Side-chain changes in a nanobody against a Vibrionaceae Hpt domain-containing protein

The target was an Hpt domain-containing protein from Vibrionaceae, or possibly one domain of it: MPELIQFYIIESKERVGIISKAEKEKDFQTLEFETHTLGSSALTLGNIALSAISREIELHCMQQQFDEALEKSALLPDIASKSFSALETRNAQGFTK

The starting binder was a nanobody of 120 residues: EVQLLESGGGEVQPGGSLRLSCAASGFTDRRSLMSWYRQAPGKQREWVSVISHSGDPQYAESVKGRFTISRDNAKNTLYLQMSSLRAEDTAVYYCAKIDRVGGLYYPSYWGQGTLVTVKP

In silico complex, binder last:
Amino acid sequence: MPELIQFYIIESKERVGIISKAEKEKDFQTLEFETHTLGSSALTLGNIALSAISREIELHCMQQQFDEALEKSALLPDIASKSFSALETRNAQGFTK
Amino acid sequence: EVQLLESGGGEVQPGGSLRLSCAASGFTDRRSLMSWYRQAPGKQREWVSVISHSGDPQYAESVKGRFTISRDNAKNTLYLQMSSLRAEDTAVYYCAKIDRVGGLYYPSYWGQGTLVTVKP
């Protein structure tokens, strides 16, 4: 169970990198797909802030609001870093009790 | 069909080193996480380490600083370099492929295991 958090964090960090590349390349299909996936996993683990921004970017892509999608995507790495750090701290303190 | 085959186990003195390998085949997911687990006699299987496709590793606290996970994506092979081995590292070591199921990541496939024995 504790390793589930580590699997989420390590895989999601890679996904954030893919999102950043998609932003630079203006690859909105990848951006939409990857923010959908990140938002789902983040919500499941209670990373509310990361889930919210991921869903916002996804929605912008779906509505063809590409400038807005790019603008929000630029904010995502910092939000993700803070969210992962917070989750690691809570995991070290124990979720099960 | 996913197949994982561990090798490199054996007997070693305390403080010694071993390198485990896991030959992997049969999957098309290029973003898979690969992991090592171990199971000591009479104990539950415990997580040891995980590595992402890009080579970013994480470790259980009990092995941090002594074990190094790595992967060679061209050979589809996972490695675990173990050093400063202790008696409590005696276990069957398993390679696992981690898949995304329902928004979370779980070990979906396992190898048969390779035995590591650390003896006085």

The site was largely helical, taking in target residues from E3 to I18 and from E34 to L45. Hydrophobic F7 and I10 lay among the acidic E3, E11 and E14, while the second stretch contributed small polar residues such as T37 and S41.

All structures and outcomes here came from computation, and nothing was measured at the bench. Numbering runs sequentially along each chain and follows no antibody scheme. Each variant was built on, and compared with, the best design up to that point, called the reference.

The first mutation was R31Y in CDR1, where the arginine formed a salt bridge with target E34, lay against I18 and sat near the like charge of R15. The variant was predicted to bind about as avidly as the reference and was not kept. The tyrosine hydrogen-bonded to E34 and rested against R15 and I18, so relief of repulsion may have offset the lost salt bridge.

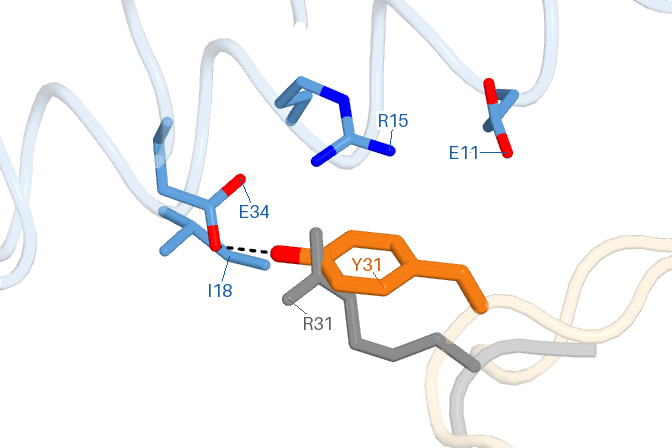
R31Y is shown with the old side chain in gray, the new one in orange, and target E11, R15, I18 and E34 in blue. Here and below, any dashes link polar atoms that lie close in one sampled model; the description keeps to bonds found in a majority of the models.

S54K changed a CDR2 serine whose backbone hydrogen-bonded to target E14. The model expected greatly diminished binding and could not place the binder reliably. A lysine near a glutamate looks attractive, but this part of the loop may need a small residue to close around the carboxylate.

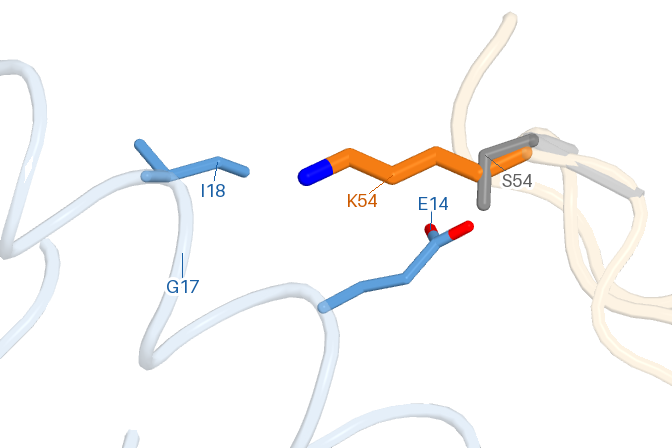
S54K is overlaid on the reference pose, with target E14, G17 and I18.

Nearby, S52W replaced a serine that touched target I10 and hydrogen-bonded to E14. Predicted binding came out far weaker than for the reference. There was no trustworthy pose to inspect, although an indole probably needs more room than this position offers.

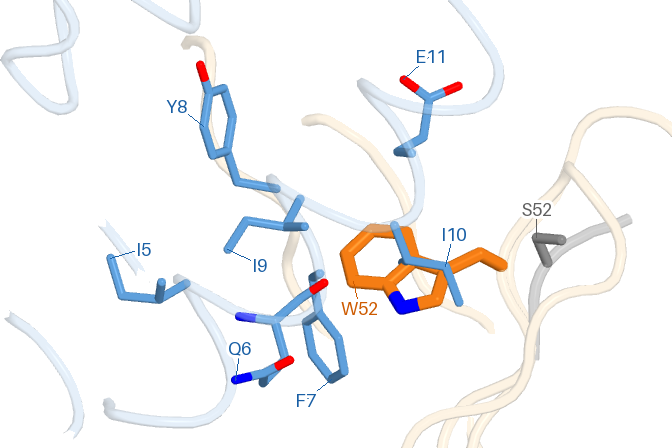
S52W is overlaid on the reference pose, with target residues I5 through E11.

Q58S shortened a CDR2 glutamine that only grazed target Q6 and I10. Once it was made, the modelled interaction was strengthened, and this variant became the reference. The serine hydrogen-bonded to Q6, while binder R31 lost its contact with target I18. A short side chain plausibly made that bond at less cost in flexibility than glutamine could.

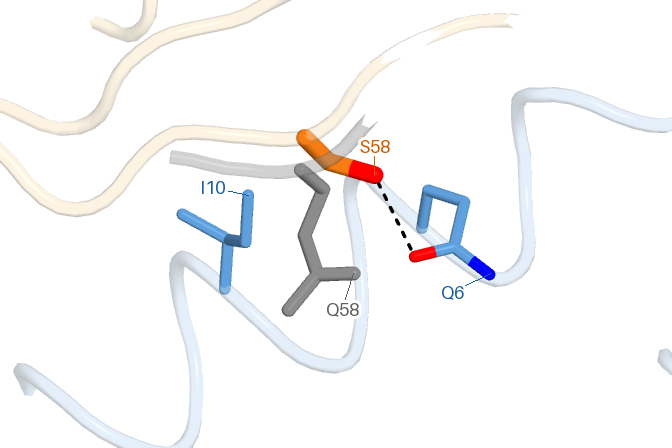
Q58S is shown with target Q6 and I10.

S52R and S58R were made together, replacing serines that respectively touched target I10 and hydrogen-bonded to Q6. This binder was predicted to bind less avidly than the reference. R52 formed a salt bridge with target E14, and R58 kept the Q6 bond and reached E88, but also approached the positive K13. Binder Y105 exchanged its hydrogen bond to target E11 for one to R15. Repulsion or crowding may have outweighed the new salt bridges, though neither mutation could be blamed alone.

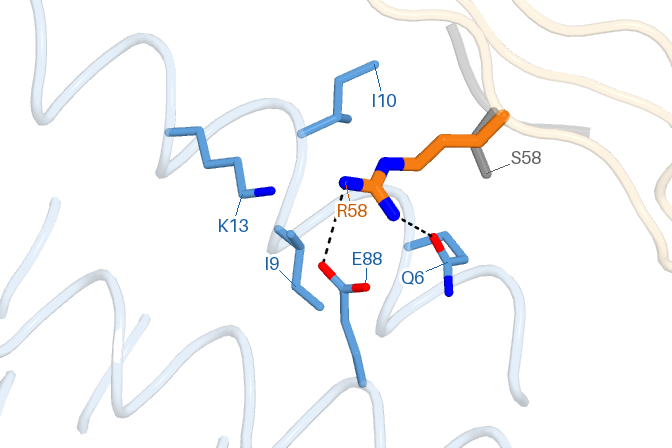
S58R is shown with target Q6, I9, I10, K13 and E88.

D56Y altered a CDR2 aspartate that scarcely reached target I10. The model expected improved binding, and the mutation was carried forward. The tyrosine lay against target K13 and E14, binder S54 gained a hydrogen bond to E14, and binder R100 formed a salt bridge with target E11. The likely benefit was to cover the aliphatic stems of K13 and E14 while removing a negative charge near an acidic surface.

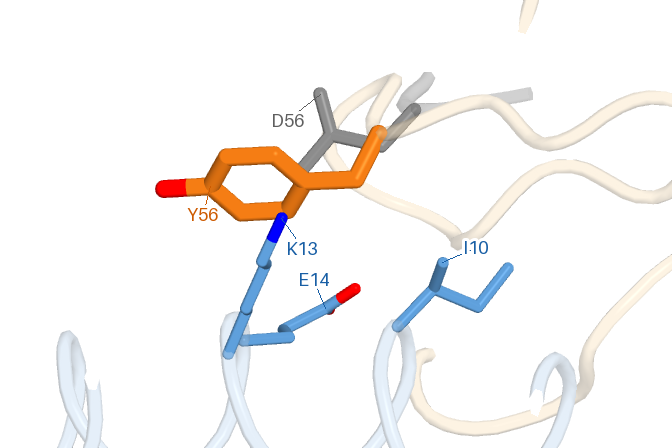
D56Y is shown with target I10, K13 and E14.

In CDR3, Y105S removed a ring that contacted target L4, F7, Y8 and E11 and whose hydroxyl bonded to E11. Computed binding came out about equal to the reference, so the tyrosine stayed. The serine still hydrogen-bonded to E11, the backbone of binder G103 bonded to target S41, and binder L104 reached target L45. These adjustments in the loop may have compensated for the missing ring.

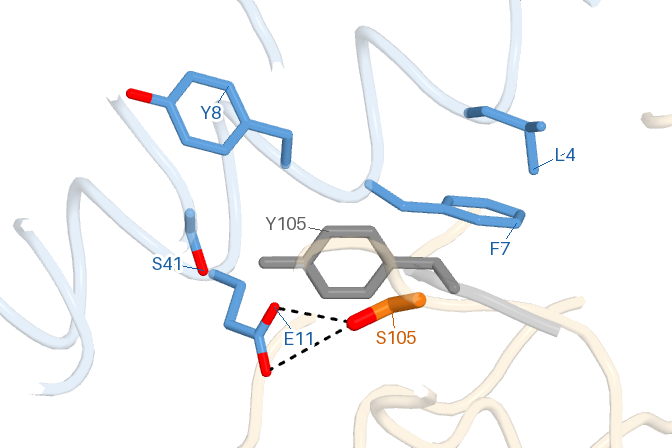
Y105S is shown with target L4, F7, Y8, E11 and S41.

R31H returned to the CDR1 arginine, still paired with target E34 and close to R15. With histidine in place, the predicted interaction was preserved, and the reference stood. The histidine hydrogen-bonded to R15 and E34 and touched I18. As with tyrosine, a polar ring seemed a fair exchange for a salt bridge that came with repulsion.

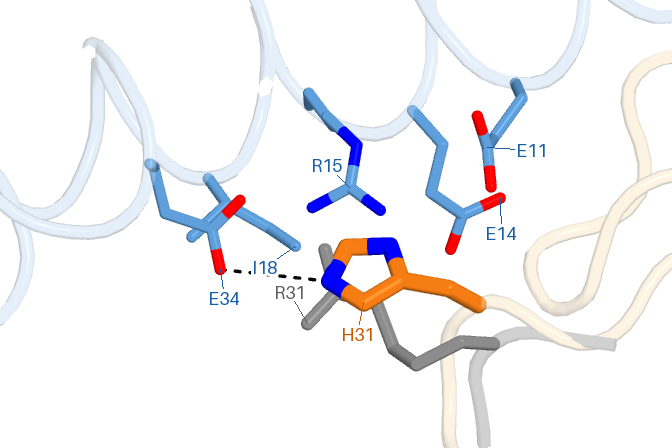
R31H is shown with target E11, E14, R15, I18 and E34.

S35F enlarged a CDR1 serine that just brushed target F7. The variant was expected to bind less avidly than the reference. The new ring did meet F7, but binder I98 lost its contact there, and binder L33 and V50 came away from target I10 as Y56 and S58 took it up. The phenylalanine apparently disturbed neighbors that already fitted well.

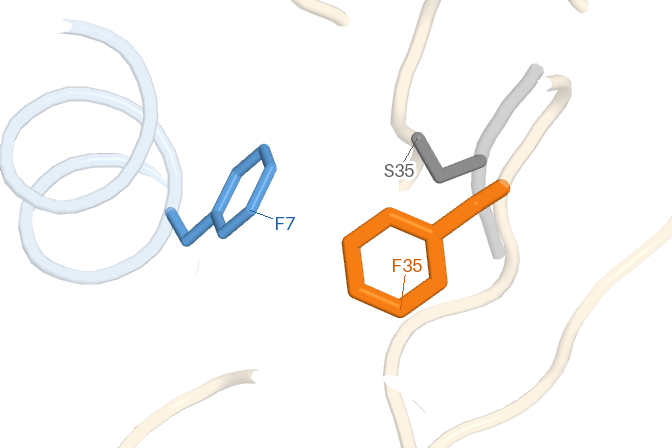
S35F is shown with target F7.

S52N exchanged the CDR2 serine hydrogen-bonded to target E14 for a somewhat larger donor. The model expected essentially unaltered binding, and serine was retained. The asparagine kept the bond, but the backbones of binder H53 and S54 lost theirs to E14, while CDR3 gained contacts with target S41 and L45. Taken with the tryptophan and arginine variants, this suggested a position suited to compact polar residues.

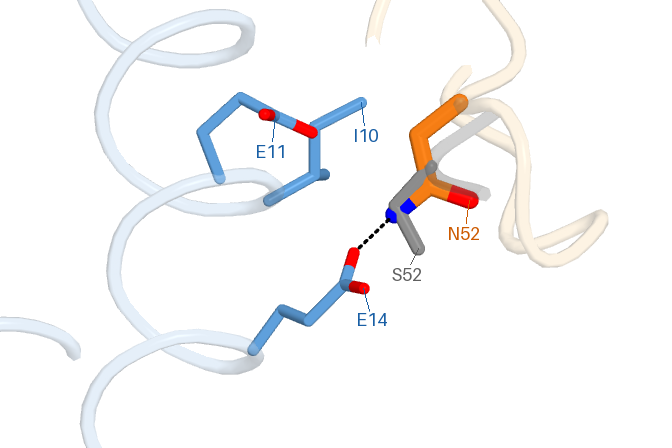
S52N is shown with target I10, E11 and E14.

I51V and P57T were introduced together in CDR2, where both original residues made only glancing contact with target I10. Predicted binding came out stronger, and the pair entered the reference. V51 had no persistent target contact and T57 remained marginal, so direct contacts did not explain the gain. Elsewhere, binder S35 and Y37 settled against target F7 and binder Y56 against I10, while L33 and V50 left I10 and R100 lost its salt bridge. The loop may have reseated, but the contribution of each mutation was not separated.

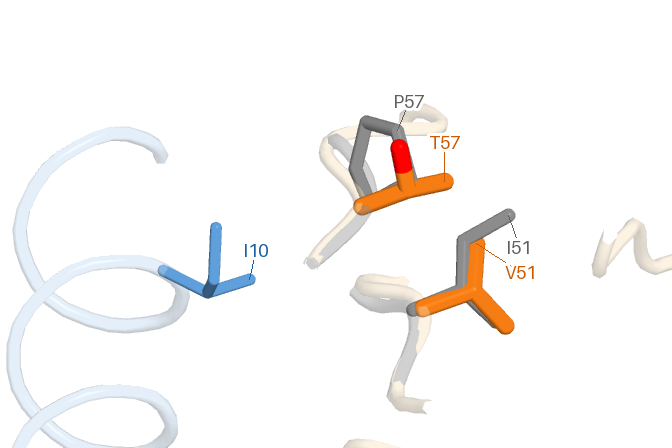
I51V and P57T are shown with target I10.

Y105F took the hydroxyl from the CDR3 tyrosine, which hydrogen-bonded to target E11 and lay against F7, Y8 and E11. The modelled interaction held at about the level of the reference, which was kept. Phenylalanine maintained the packing without the bond, and binder R31 regained target I18. Alongside Y105S, this implied that either the ring or the hydrogen bond could be spared.

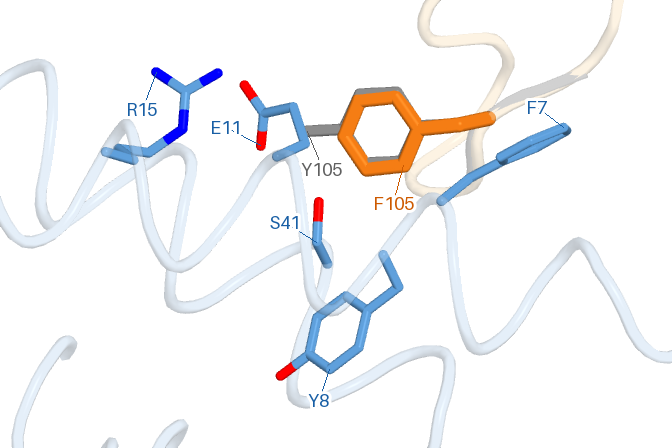
Y105F is shown with target F7, Y8, E11, R15 and S41.

R100H replaced a CDR3 arginine that lay along target T37 and hydrogen-bonded to its backbone and to S41. This binder was predicted to bind less avidly than the reference. Histidine kept the S41 bond but lost T37, and binder S35 slipped off target F7. The shorter side chain probably could not span the distance to T37.

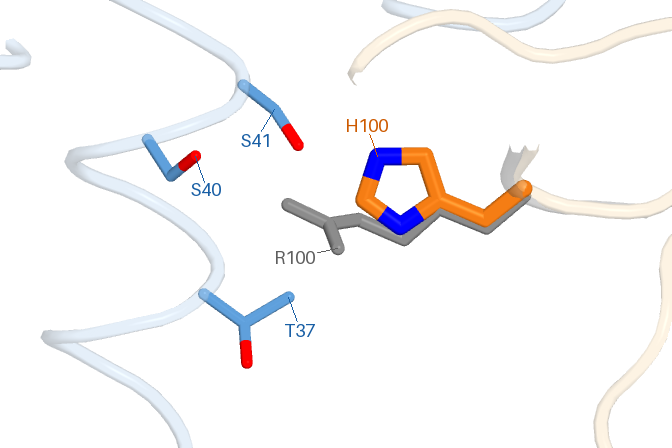
R100H is shown with target T37, S40 and S41.

Also in CDR3, I98E changed an isoleucine resting against target F7. The model expected sharply diminished binding and gave no dependable arrangement of the complex. Burying a carboxylate against a phenyl ring, on a helix already rich in glutamates, was presumably costly.

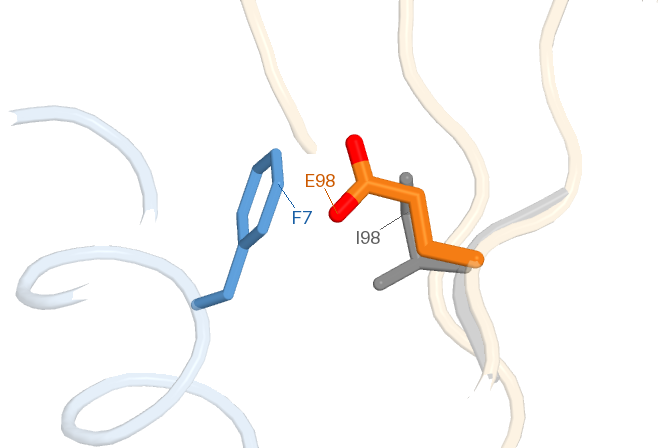
I98E is overlaid on the reference pose, with target F7.

V50W put tryptophan in place of a CDR2 valine that also touched target F7. Computed binding came out much weaker than for the reference, and the pose was too uncertain to assign contacts. Since the residue remained hydrophobic, size was the likelier problem.

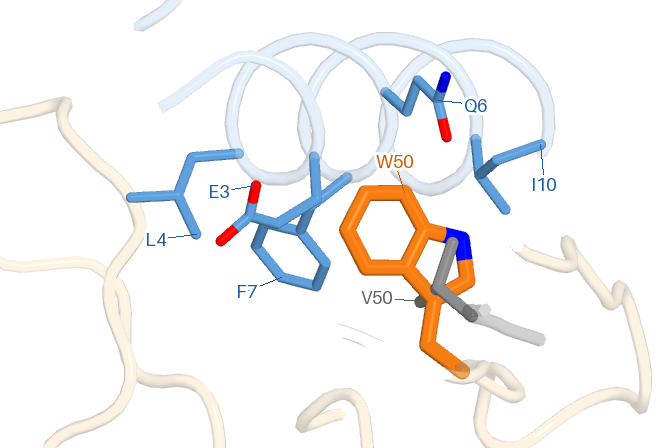
V50W is shown with target E3, L4, Q6, F7 and I10.

R31N and L33F were combined in CDR1, where the arginine paired with target E34 and the leucine touched F7 and E11. Once both were made, the predicted interaction was severely undermined. N31 made no lasting contact, and although F33 reached target F7, I10 and E11, binder S35 and Y37 came off F7 and binder L104 left target T44. Crowding around F7, loss of the E34 contact that tyrosine and histidine had kept, or both could have been responsible.

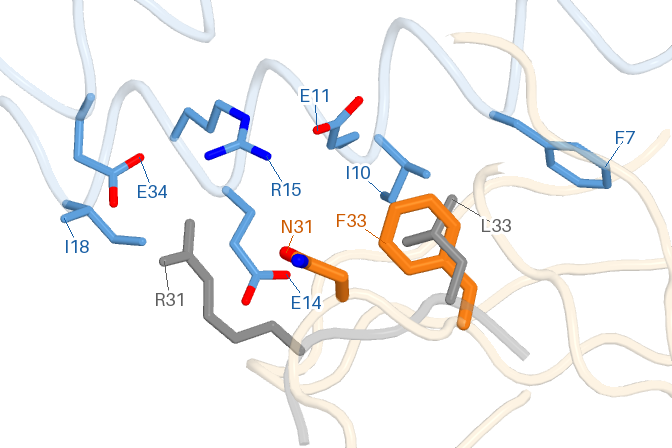
R31N and L33F are shown with target F7, I10, E11, E14, R15, I18 and E34.

The best design overall carried I51V, D56Y, P57T and Q58S: EVQLLESGGGEVQPGGSLRLSCAASGFTDRRSLMSWYRQAPGKQREWVSVVSHSGYTSYAESVKGRFTISRDNAKNTLYLQMSSLRAEDTAVYYCAKIDRVGGLYYPSYWGQGTLVTVKP

Its predicted binding was far better than that of the starting nanobody, and its interface was modelled with moderate confidence.

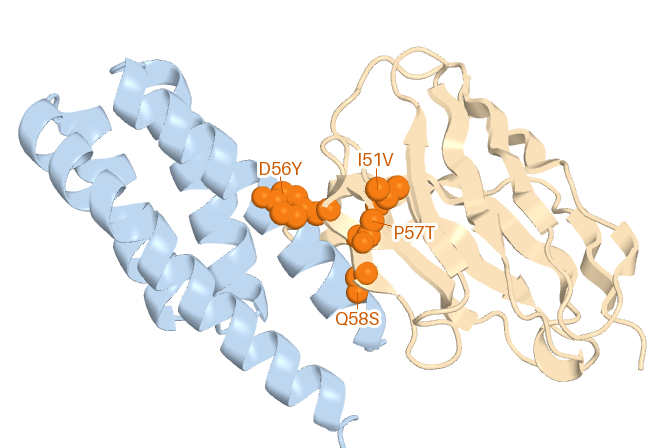
The whole final complex is shown with the target in pale blue, the binder in pale orange, and the side chains that differ from the start as orange spheres.

Taken together, the predictions favored a close hydrophobic fit around target F7, built from binder L33, V50 and I98, a small S35, and the framework aromatics Y37 and W47, which were never varied. In CDR2 they favored compact polar residues at 52 and 54 to hold target E14, tyrosine at 56 across target I10, K13 and E14, serine at 58 for target Q6, and V51 with T57 as a pair. In CDR3 they preferred the long reach of R100 toward target T37 and S41. Binder position 105 accepted tyrosine, phenylalanine or serine, and position 31 accepted arginine or a polar ring that still engaged target E34. They disfavored aromatic bulk at binder positions 35, 50 and 52, lysine at 54 and an acid at 98, as well as arginines at both 52 and 58 and the combination of N31 with F33.